User: Which surface of this excisionase from Cyanophyceae does the nanobody cover?

Target: MKTSPQLVTISEASRLLGSGYSRRSILRRVDSGEWREGFEWIDDRRAGAANRQIKINLTAVNEWRVKPAAKR

Starting nanobody: EVQLQASGGGLVQAGGSLRLSCAASGRTSGIYVMAWFRQAPGKEREFVTAINLYTGRTSYTDSVKGRFTISRDNAKNTVYLEMNSLKPEDTAVYYCATTSGGLDRNGRIGELYAYWGQGTQVTVSS

Folding the sequences together gives this model.
Amino acid sequence: MKTSPQLVTISEASRLLGSGYSRRSILRRVDSGEWREGFEWIDDRRAGAANRQIKINLTAVNEWRVKPAAKR
Amino acid sequence: EVQLQASGGGLVQAGGSLRLSCAASGRTSGIYVMAWFRQAPGKEREFVTAINLYTGRTSYTDSVKGRFTISRDNAKNTVYLEMNSLKPEDTAVYYCATTSGGLDRNGRIGELYAYWGQGTQVTVSS
Repeated sequence: MKTSPQLVTISEASRLLGSGYSRRSILRRVDSGEWREGFEWIDDRRAGAANRQIKINLTAVNEWRVKPAAKR
Repeated sequence: EVQLQASGGGLVQAGGSLRLSCAASGRTSGIYVMAWFRQAPGKEREFVTAINLYTGRTSYTDSVKGRFTISRDNAKNTVYLEMNSLKPEDTAVYYCATTSGGLDRNGRIGELYAYWGQGTQVTVSS
């Protein structure tokens, strides 16, 4: 079964996840390590680029969201 | 077009150490994240660790922090997983994986990790 994992921009992730997931809140989770690089998000920059290109893995984030808070 | 070969597994007593390797071959120029996953019998495959090949940044699942270390040798297109203080619950087939090297047709990657190795068995006896 092919269910595409959704790698989306931070803006798209904010819109799709709704309340509590402003751009600022998403960046905080990325920067703090609460969301793990390589799983909940990736840096999809071109080789040699100076600036990061954050993409959010909505499938992984939705798995994270259903965990009890003590296990996140 | 990318082939991954994981190796270095084995049988070890609790408290012991192992070093896994994952060598990439084929069209490796576009890979930028390599990761280790593991799957114990009767359980779902779970994320263990990843390294960003451009920046060197690493991440770890909580259960392995402080015990496992991922590293890279970009000249050899190889990543390593140093596993220390092994516990019986670390018993699993360990798989390395890498991304497809770009966005899909709609700005989404169908599966975050498109290429997977065959895996290497790690067994930790008590």

Model: Mainly the target's Arg36 to Ala47 stretch, plus Pro5 and Leu7, numbering each chain sequentially. Acidic Glu37, Asp43 and Asp44 lie among nonpolar Phe39 and Ile42. Every structure and outcome here is computed, and none has been tested experimentally.

The starting nanobody is our template until a design outperforms it.

User: Binder Arg57, in CDR2, forms salt bridges with target Glu37 and Asp43, though it lies near the target's like-charged Arg45. What does Arg57Thr do?

Model: Predicted affinity decreases, and the nanobody cannot be placed reliably. Threonine is short and neutral, so the likely cost is the charge pairing with those acids.

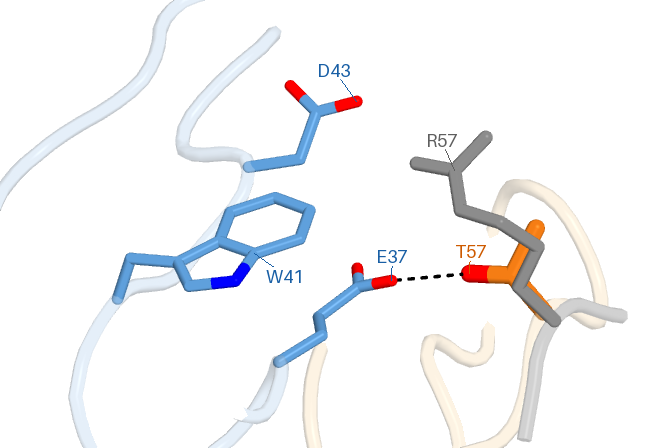
Arg57Thr near target Glu37, Trp41 and Asp43, with the old side chain gray, the new one orange and target residues blue. The close-ups each come from a single predicted structure, whose polar contacts are dashed; the text goes by what most predictions agree on, which may be fewer bonds.

User: And Arg57Trp/Gly107Leu? Besides that arginine, it replaces a CDR3 glycine that grazes target Leu7.

Model: This is a much poorer predicted binder, with no dependable pose. Tryptophan cannot form salt bridges, and leucine may restrict the loop, but their shares are unknown.

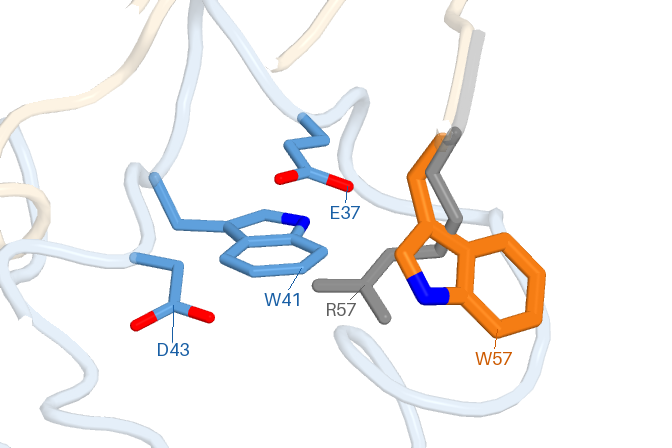
Arg57Trp laid onto the template's pose, near target Glu37, Trp41 and Asp43.

User: In Tyr54Val/Gly102Ser, the CDR2 tyrosine rests on target Ala47, while the CDR3 glycine has no lasting contact. What happens?

Model: The modelled interface improves, making this the template. Val54 and binder Thr55 lie against target Arg45, and binder Asn52 gains a hydrogen bond to the target's Asp43 backbone, although binder Tyr32 loses its bond to target Asp44. Ser102 makes no steady contact. The smaller valine may let CDR2 settle closer, but neither substitution is tested alone.

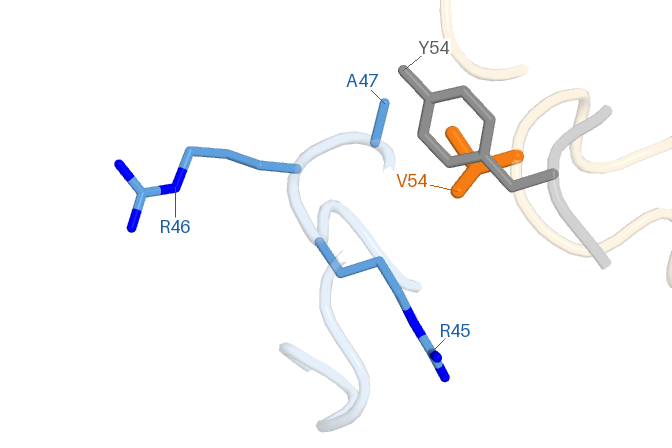
Tyr54Val beside target Arg45, Arg46 and Ala47.

User: What about Thr55Asp/Leu103Phe/Asn106Asp/Tyr113Ser? Thr55 touches target Arg45. In CDR3, Leu103 meets target Leu7, Ile42 and Asp44, Asn106 has no steady partner, and Tyr113 covers target Gly38 and hydrogen-bonds to its backbone.

Model: Predicted binding is far weaker, and the pose becomes uncertain. Serine probably cannot reach the backbone that tyrosine held, though any of the substitutions could contribute.

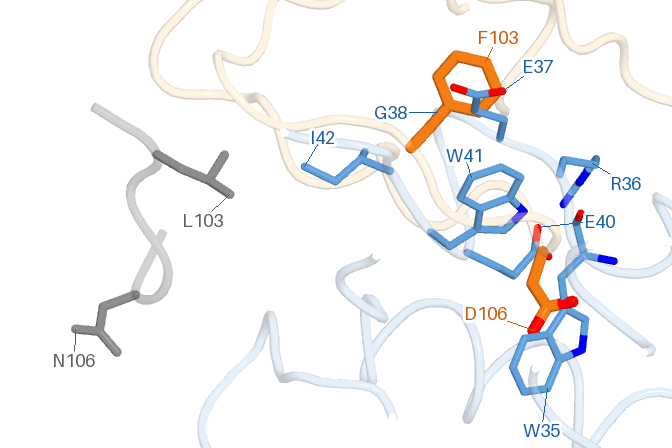
Leu103Phe and Asn106Asp laid onto the template's pose, with target residues including Arg36, Glu37 and Ile42.

User: How does Asn52Gln/Arg57Gly/Leu103Tyr/Tyr113Val fare? Asn52 hydrogen-bonds to target Glu37 and the Asp43 backbone, Arg57 pairs with that glutamate, and Leu103 and Tyr113 sit as before.

Model: The modelled interface deteriorates sharply, leaving no trustworthy placement. Disturbing the partners of target Glu37 and Gly38 together is a plausible cause.

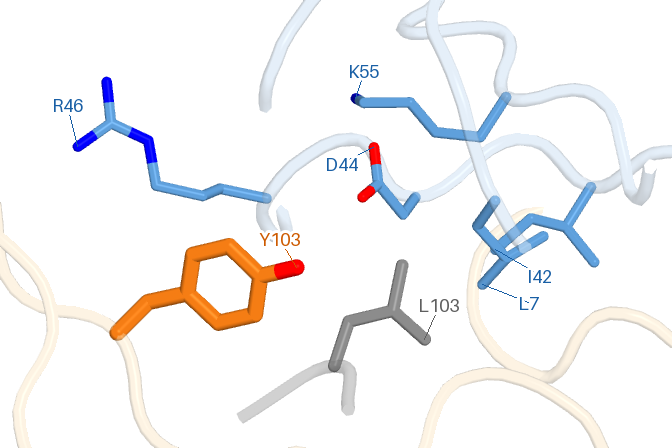
Leu103Tyr laid onto the template's pose, near target Leu7, Ile42 and Asp44.

User: Binder Val33, in CDR1, only brushes target Gly38. What comes of Val33Tyr?

Model: Predicted affinity increases, and this becomes the template. The ring lies against target Glu37, Gly38 and Ile42, and the tyrosine hydrogen-bonds to Glu37 and the Asp43 backbone. It seems to fill space valine left empty while satisfying polar groups there.

Binder Arg105 also gains a salt bridge to target Asp44. Binder Asn52, Thr55 and Phe47 lose their contacts with the target's Asp43, Arg45 and Gly38, respectively.

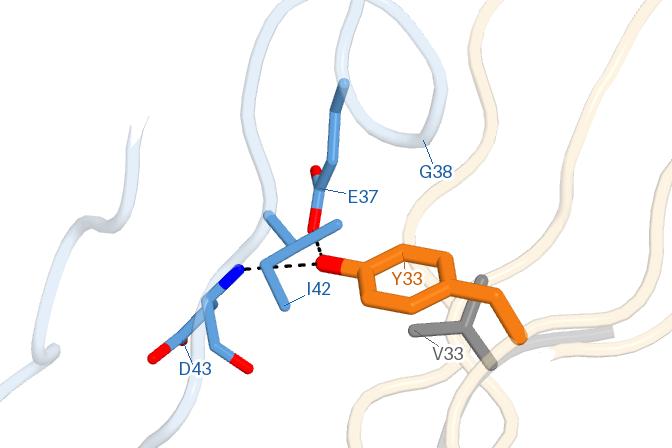
Val33Tyr among target Glu37, Gly38, Ile42 and Asp43.

User: Consider Arg57Gly/Leu112Asn. Arg57 bridges target Glu37 and Asp43, and CDR3's Leu112 nestles against target Leu7, Phe39 and Ile42.

Model: The predicted effect is negative. Gly57 hardly reaches target Glu37, while Asn112 hydrogen-bonds to the target's Phe39 backbone and touches its Asn57. That bond apparently cannot repay the lost salt bridges and nonpolar packing.

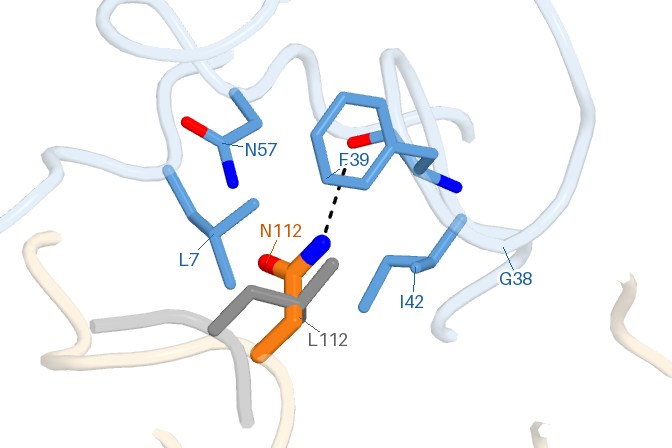
Leu112Asn near target Leu7, Phe39, Ile42 and Asn57.

User: Tyr33Phe/Gly110Glu alters the tyrosine bonded to target Glu37 and Asp43, and a CDR3 glycine that skims target Gln6. The result?

Model: It is a poorer predicted binder. Phe33 keeps the ring's packing but loses the hydrogen bonds, Glu110 finds no steady partner, and binder Thr55 returns to target Arg45. The missing hydroxyl is the likelier cause, although the added charge may matter.

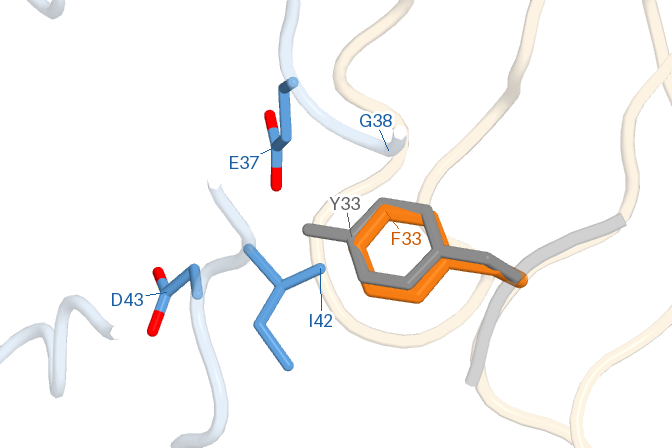
Tyr33Phe beside target Glu37, Gly38, Ile42 and Asp43.

User: Binder Ile109, in CDR3, makes only glancing contact with target Gln6. What follows from Ile109Asn?

Model: Predicted affinity decreases steeply, and no reliable pose emerges. So light a contact does not explain this; isoleucine may instead support the loop's shape.

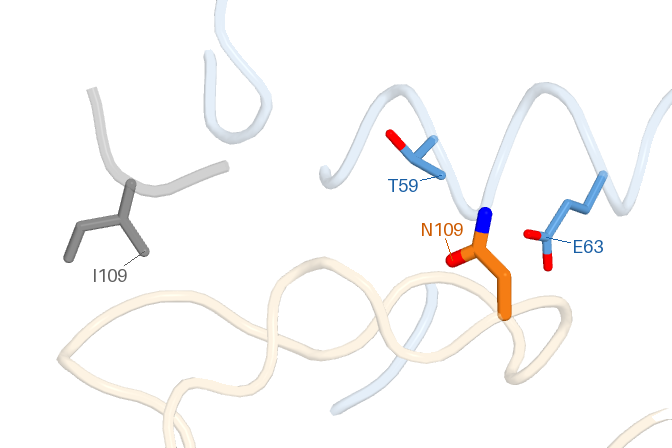
Ile109Asn laid onto the template's pose, with target Thr59 and Glu63.

User: And Arg108Leu, at a CDR3 position with no lasting target contact?

Model: Predicted binding is about the same, so the template stays. Leu108 grazes target Ser4 and Pro5, probably too lightly to matter. Binder Thr55 touches target Arg45, while binder Arg57 loses both its bridge to target Asp43 and its closeness to Arg45.

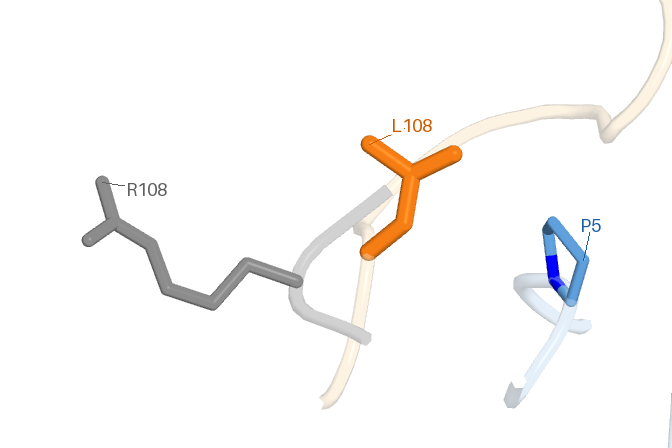
Arg108Leu near target Pro5.

User: What does Ile109Thr do to the isoleucine that brushes target Gln6?

Model: The predicted effect is strongly negative, with the placement unresolved. Threonine keeps the branching but, like asparagine, is smaller and polar, suggesting that this position needs nonpolar bulk.

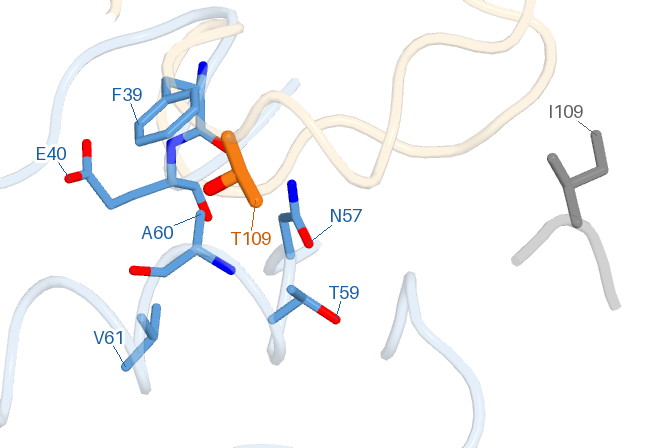
Ile109Thr laid onto the template's pose, with target residues including Phe39, Asn57 and Thr59.

User: How about Gly110Ser, where the glycine skims target Gln6?

Model: Predicted affinity hardly moves, and the template stands. Ser110 just reaches target Thr3, and binder Arg105 loses its bridge to target Asp44, which therefore seems dispensable here.

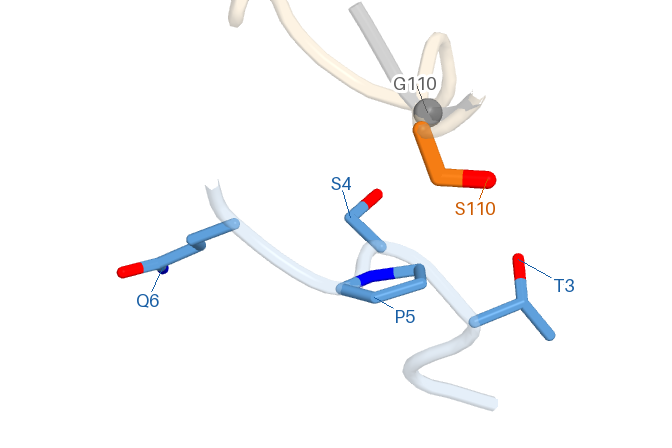
Gly110Ser beside target Thr3, Ser4, Pro5 and Gln6.

User: Leu103Phe/Gly110Tyr replaces that glycine and a leucine now resting on target Leu7. What changes?

Model: The predicted effect is roughly neutral, so neither is kept. Phe103 spreads across target Leu7, Ile42 and Asp44, and Tyr110 grazes target Ser4. Both positions appear to have room for a ring without profiting from it.

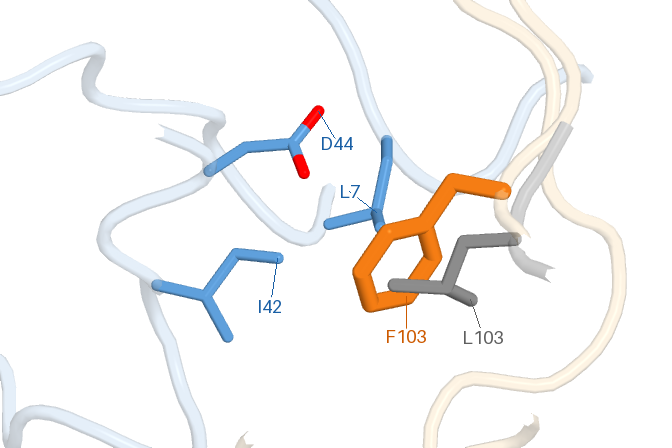
Leu103Phe against target Leu7, Ile42 and Asp44.

User: Tyr33Gly/Tyr113Asn changes the tyrosines bonded to target Glu37 and Asp43, and to the target's Gly38 backbone, respectively. How does it do?

Model: It is a far poorer predicted binder, without a settled pose. Removing both rings probably strips away the cover over target Gly38 along with their hydrogen bonds.

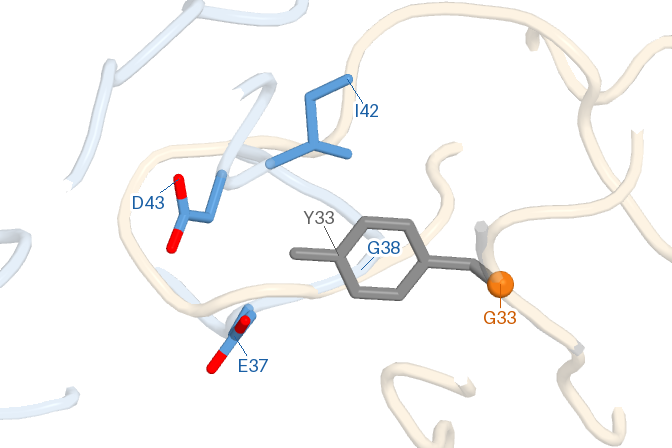
Tyr33Gly laid onto the template's pose, near target Glu37, Gly38, Ile42 and Asp43.

User: And Asn106Val/Leu112Ile? Asn106 has no steady partner, and Leu112 sits against target Leu7, Phe39 and Ile42.

Model: The modelled interface is about as good, and the template remains. Val106 stays unengaged, and Ile112 meets target Leu7, Ile42 and Asn57, apparently an equivalent nonpolar fit. Binder Tyr32 regains its bond to target Asp44, while binder Leu103 leaves target Leu7.

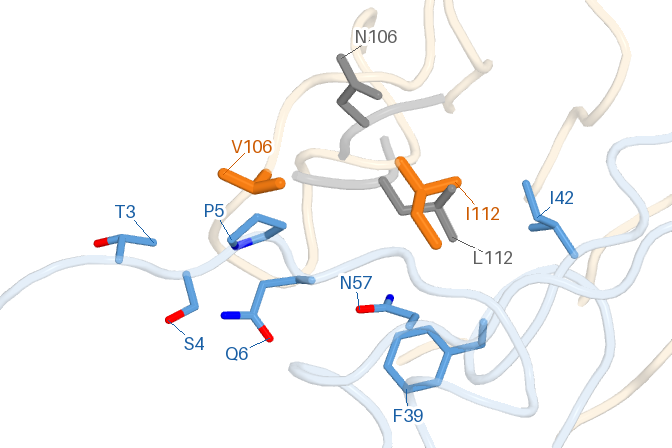
Leu112Ile and Asn106Val, with target residues including Pro5, Phe39, Ile42 and Asn57.

User: What of Ser59Pro/Asn106Ile/Ile109Thr/Gly110Ala? Ser59, in CDR2, touches target Arg36 and hydrogen-bonds to the Glu37 backbone. Asn106 is unengaged, and Ile109 and Gly110 brush target Gln6.

Model: Predicted binding is much weaker, and the model finds no convincing pose. Ile109Thr alone has a similar effect, so this says little about the others, although proline cannot donate serine's hydrogen bond.

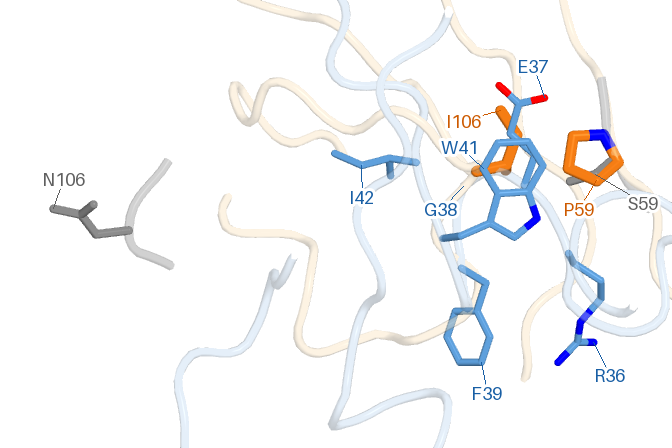
Ser59Pro and Asn106Ile laid onto the template's pose, with target residues including Arg36, Glu37 and Phe39.

User: In Tyr33Asn/Thr55Ile, the tyrosine lies on target Glu37, Gly38 and Ile42, and the threonine grazes target Asp43 and Arg45. The outcome?

Model: The modelled interface deteriorates greatly, and the placement is doubtful. Asparagine can hydrogen-bond but probably lacks tyrosine's reach and packing surface; isoleucine's part is unknown.

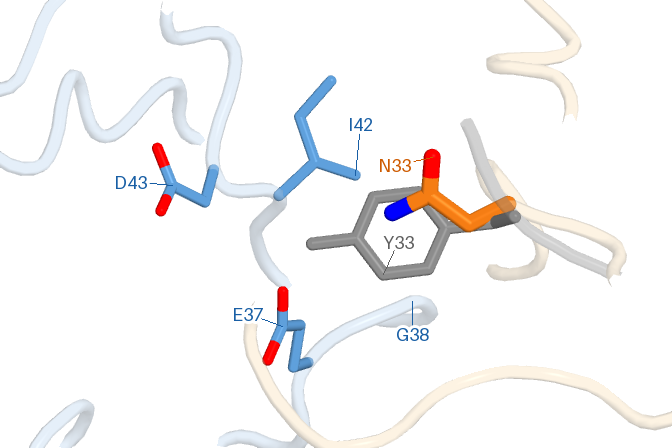
Tyr33Asn near target Glu37, Gly38, Ile42 and Asp43.

User: How does Tyr32Gly/Asp104Leu/Asn106Asp/Leu112Ile fare? Tyr32, in CDR1, lightly touches target Asp44. CDR3's Asp104 and Asn106 have no steady partners, and Leu112 meets target Leu7, Phe39 and Ile42.

Model: Predicted binding is stronger, and this becomes the template. Leu104 settles on target Ile42, Ile112 meets target Leu7, Ile42 and Asn57, and Gly32 and Asp106 make no lasting contact. Binder Leu103 leaves target Leu7. Trading an acid for leucine beside a nonpolar patch may explain the gain, but no design isolates it.

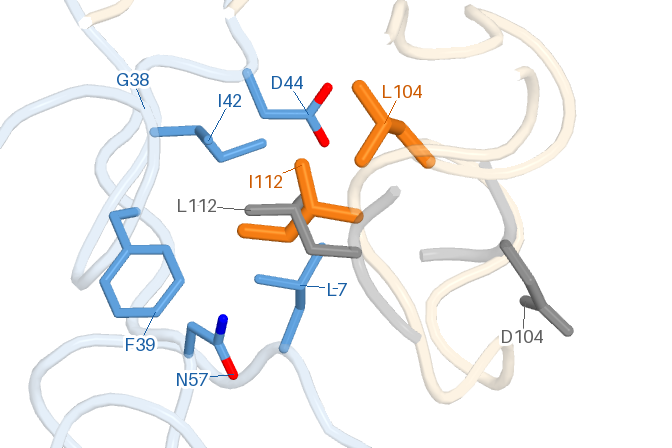
Leu112Ile and Asp104Leu, with target residues including Leu7, Phe39, Ile42 and Asn57.

User: Which design is best overall?

Model: That one, a far better predicted binder than the start, with a confidently modelled interface. It carries Tyr32Gly/Val33Tyr/Tyr54Val/Gly102Ser/Asp104Leu/Asn106Asp/Leu112Ile.

Final nanobody: EVQLQASGGGLVQAGGSLRLSCAASGRTSGIGYMAWFRQAPGKEREFVTAINLVTGRTSYTDSVKGRFTISRDNAKNTVYLEMNSLKPEDTAVYYCATTSGSLLRDGRIGEIYAYWGQGTQVTVSS

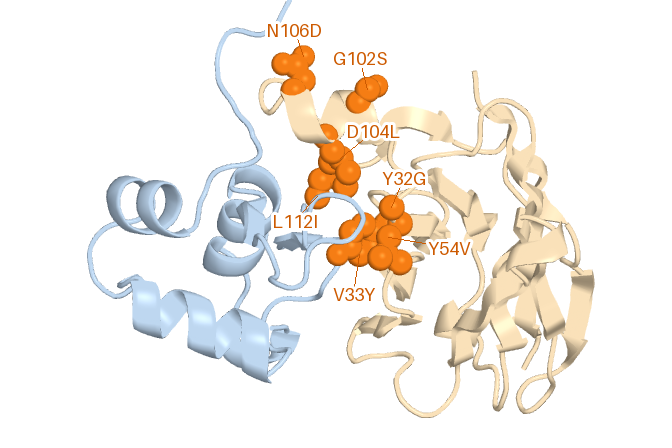
The whole final complex, with the target pale blue, the binder pale orange and side chains that differ from the start as orange spheres.

User: So what does this target want from a binder?

Model: The predictions favor polar partners around target Glu37: tyrosine at binder position 33, supplying both ring and hydroxyl, and arginine at 57, supported by Asn52 and Ser59. Binder Tyr113 holds the target's Gly38 backbone, though it is only ever changed alongside other residues.

They also favor nonpolar side chains on target Leu7, Phe39 and Ile42, supplied by binder Leu104, Ile112 and the framework's Phe37 and Phe47. At the edges, binder Thr61 hydrogen-bonds to target Arg36, and binder Arg105 pairs with target Asp44. Binder positions 106, 108 and 110 look more permissive.

The predictions argue against removing the charge at binder position 57, shrinking either tyrosine at 33 or 113, and putting small polar residues at 109, where isoleucine matters despite hardly touching the target.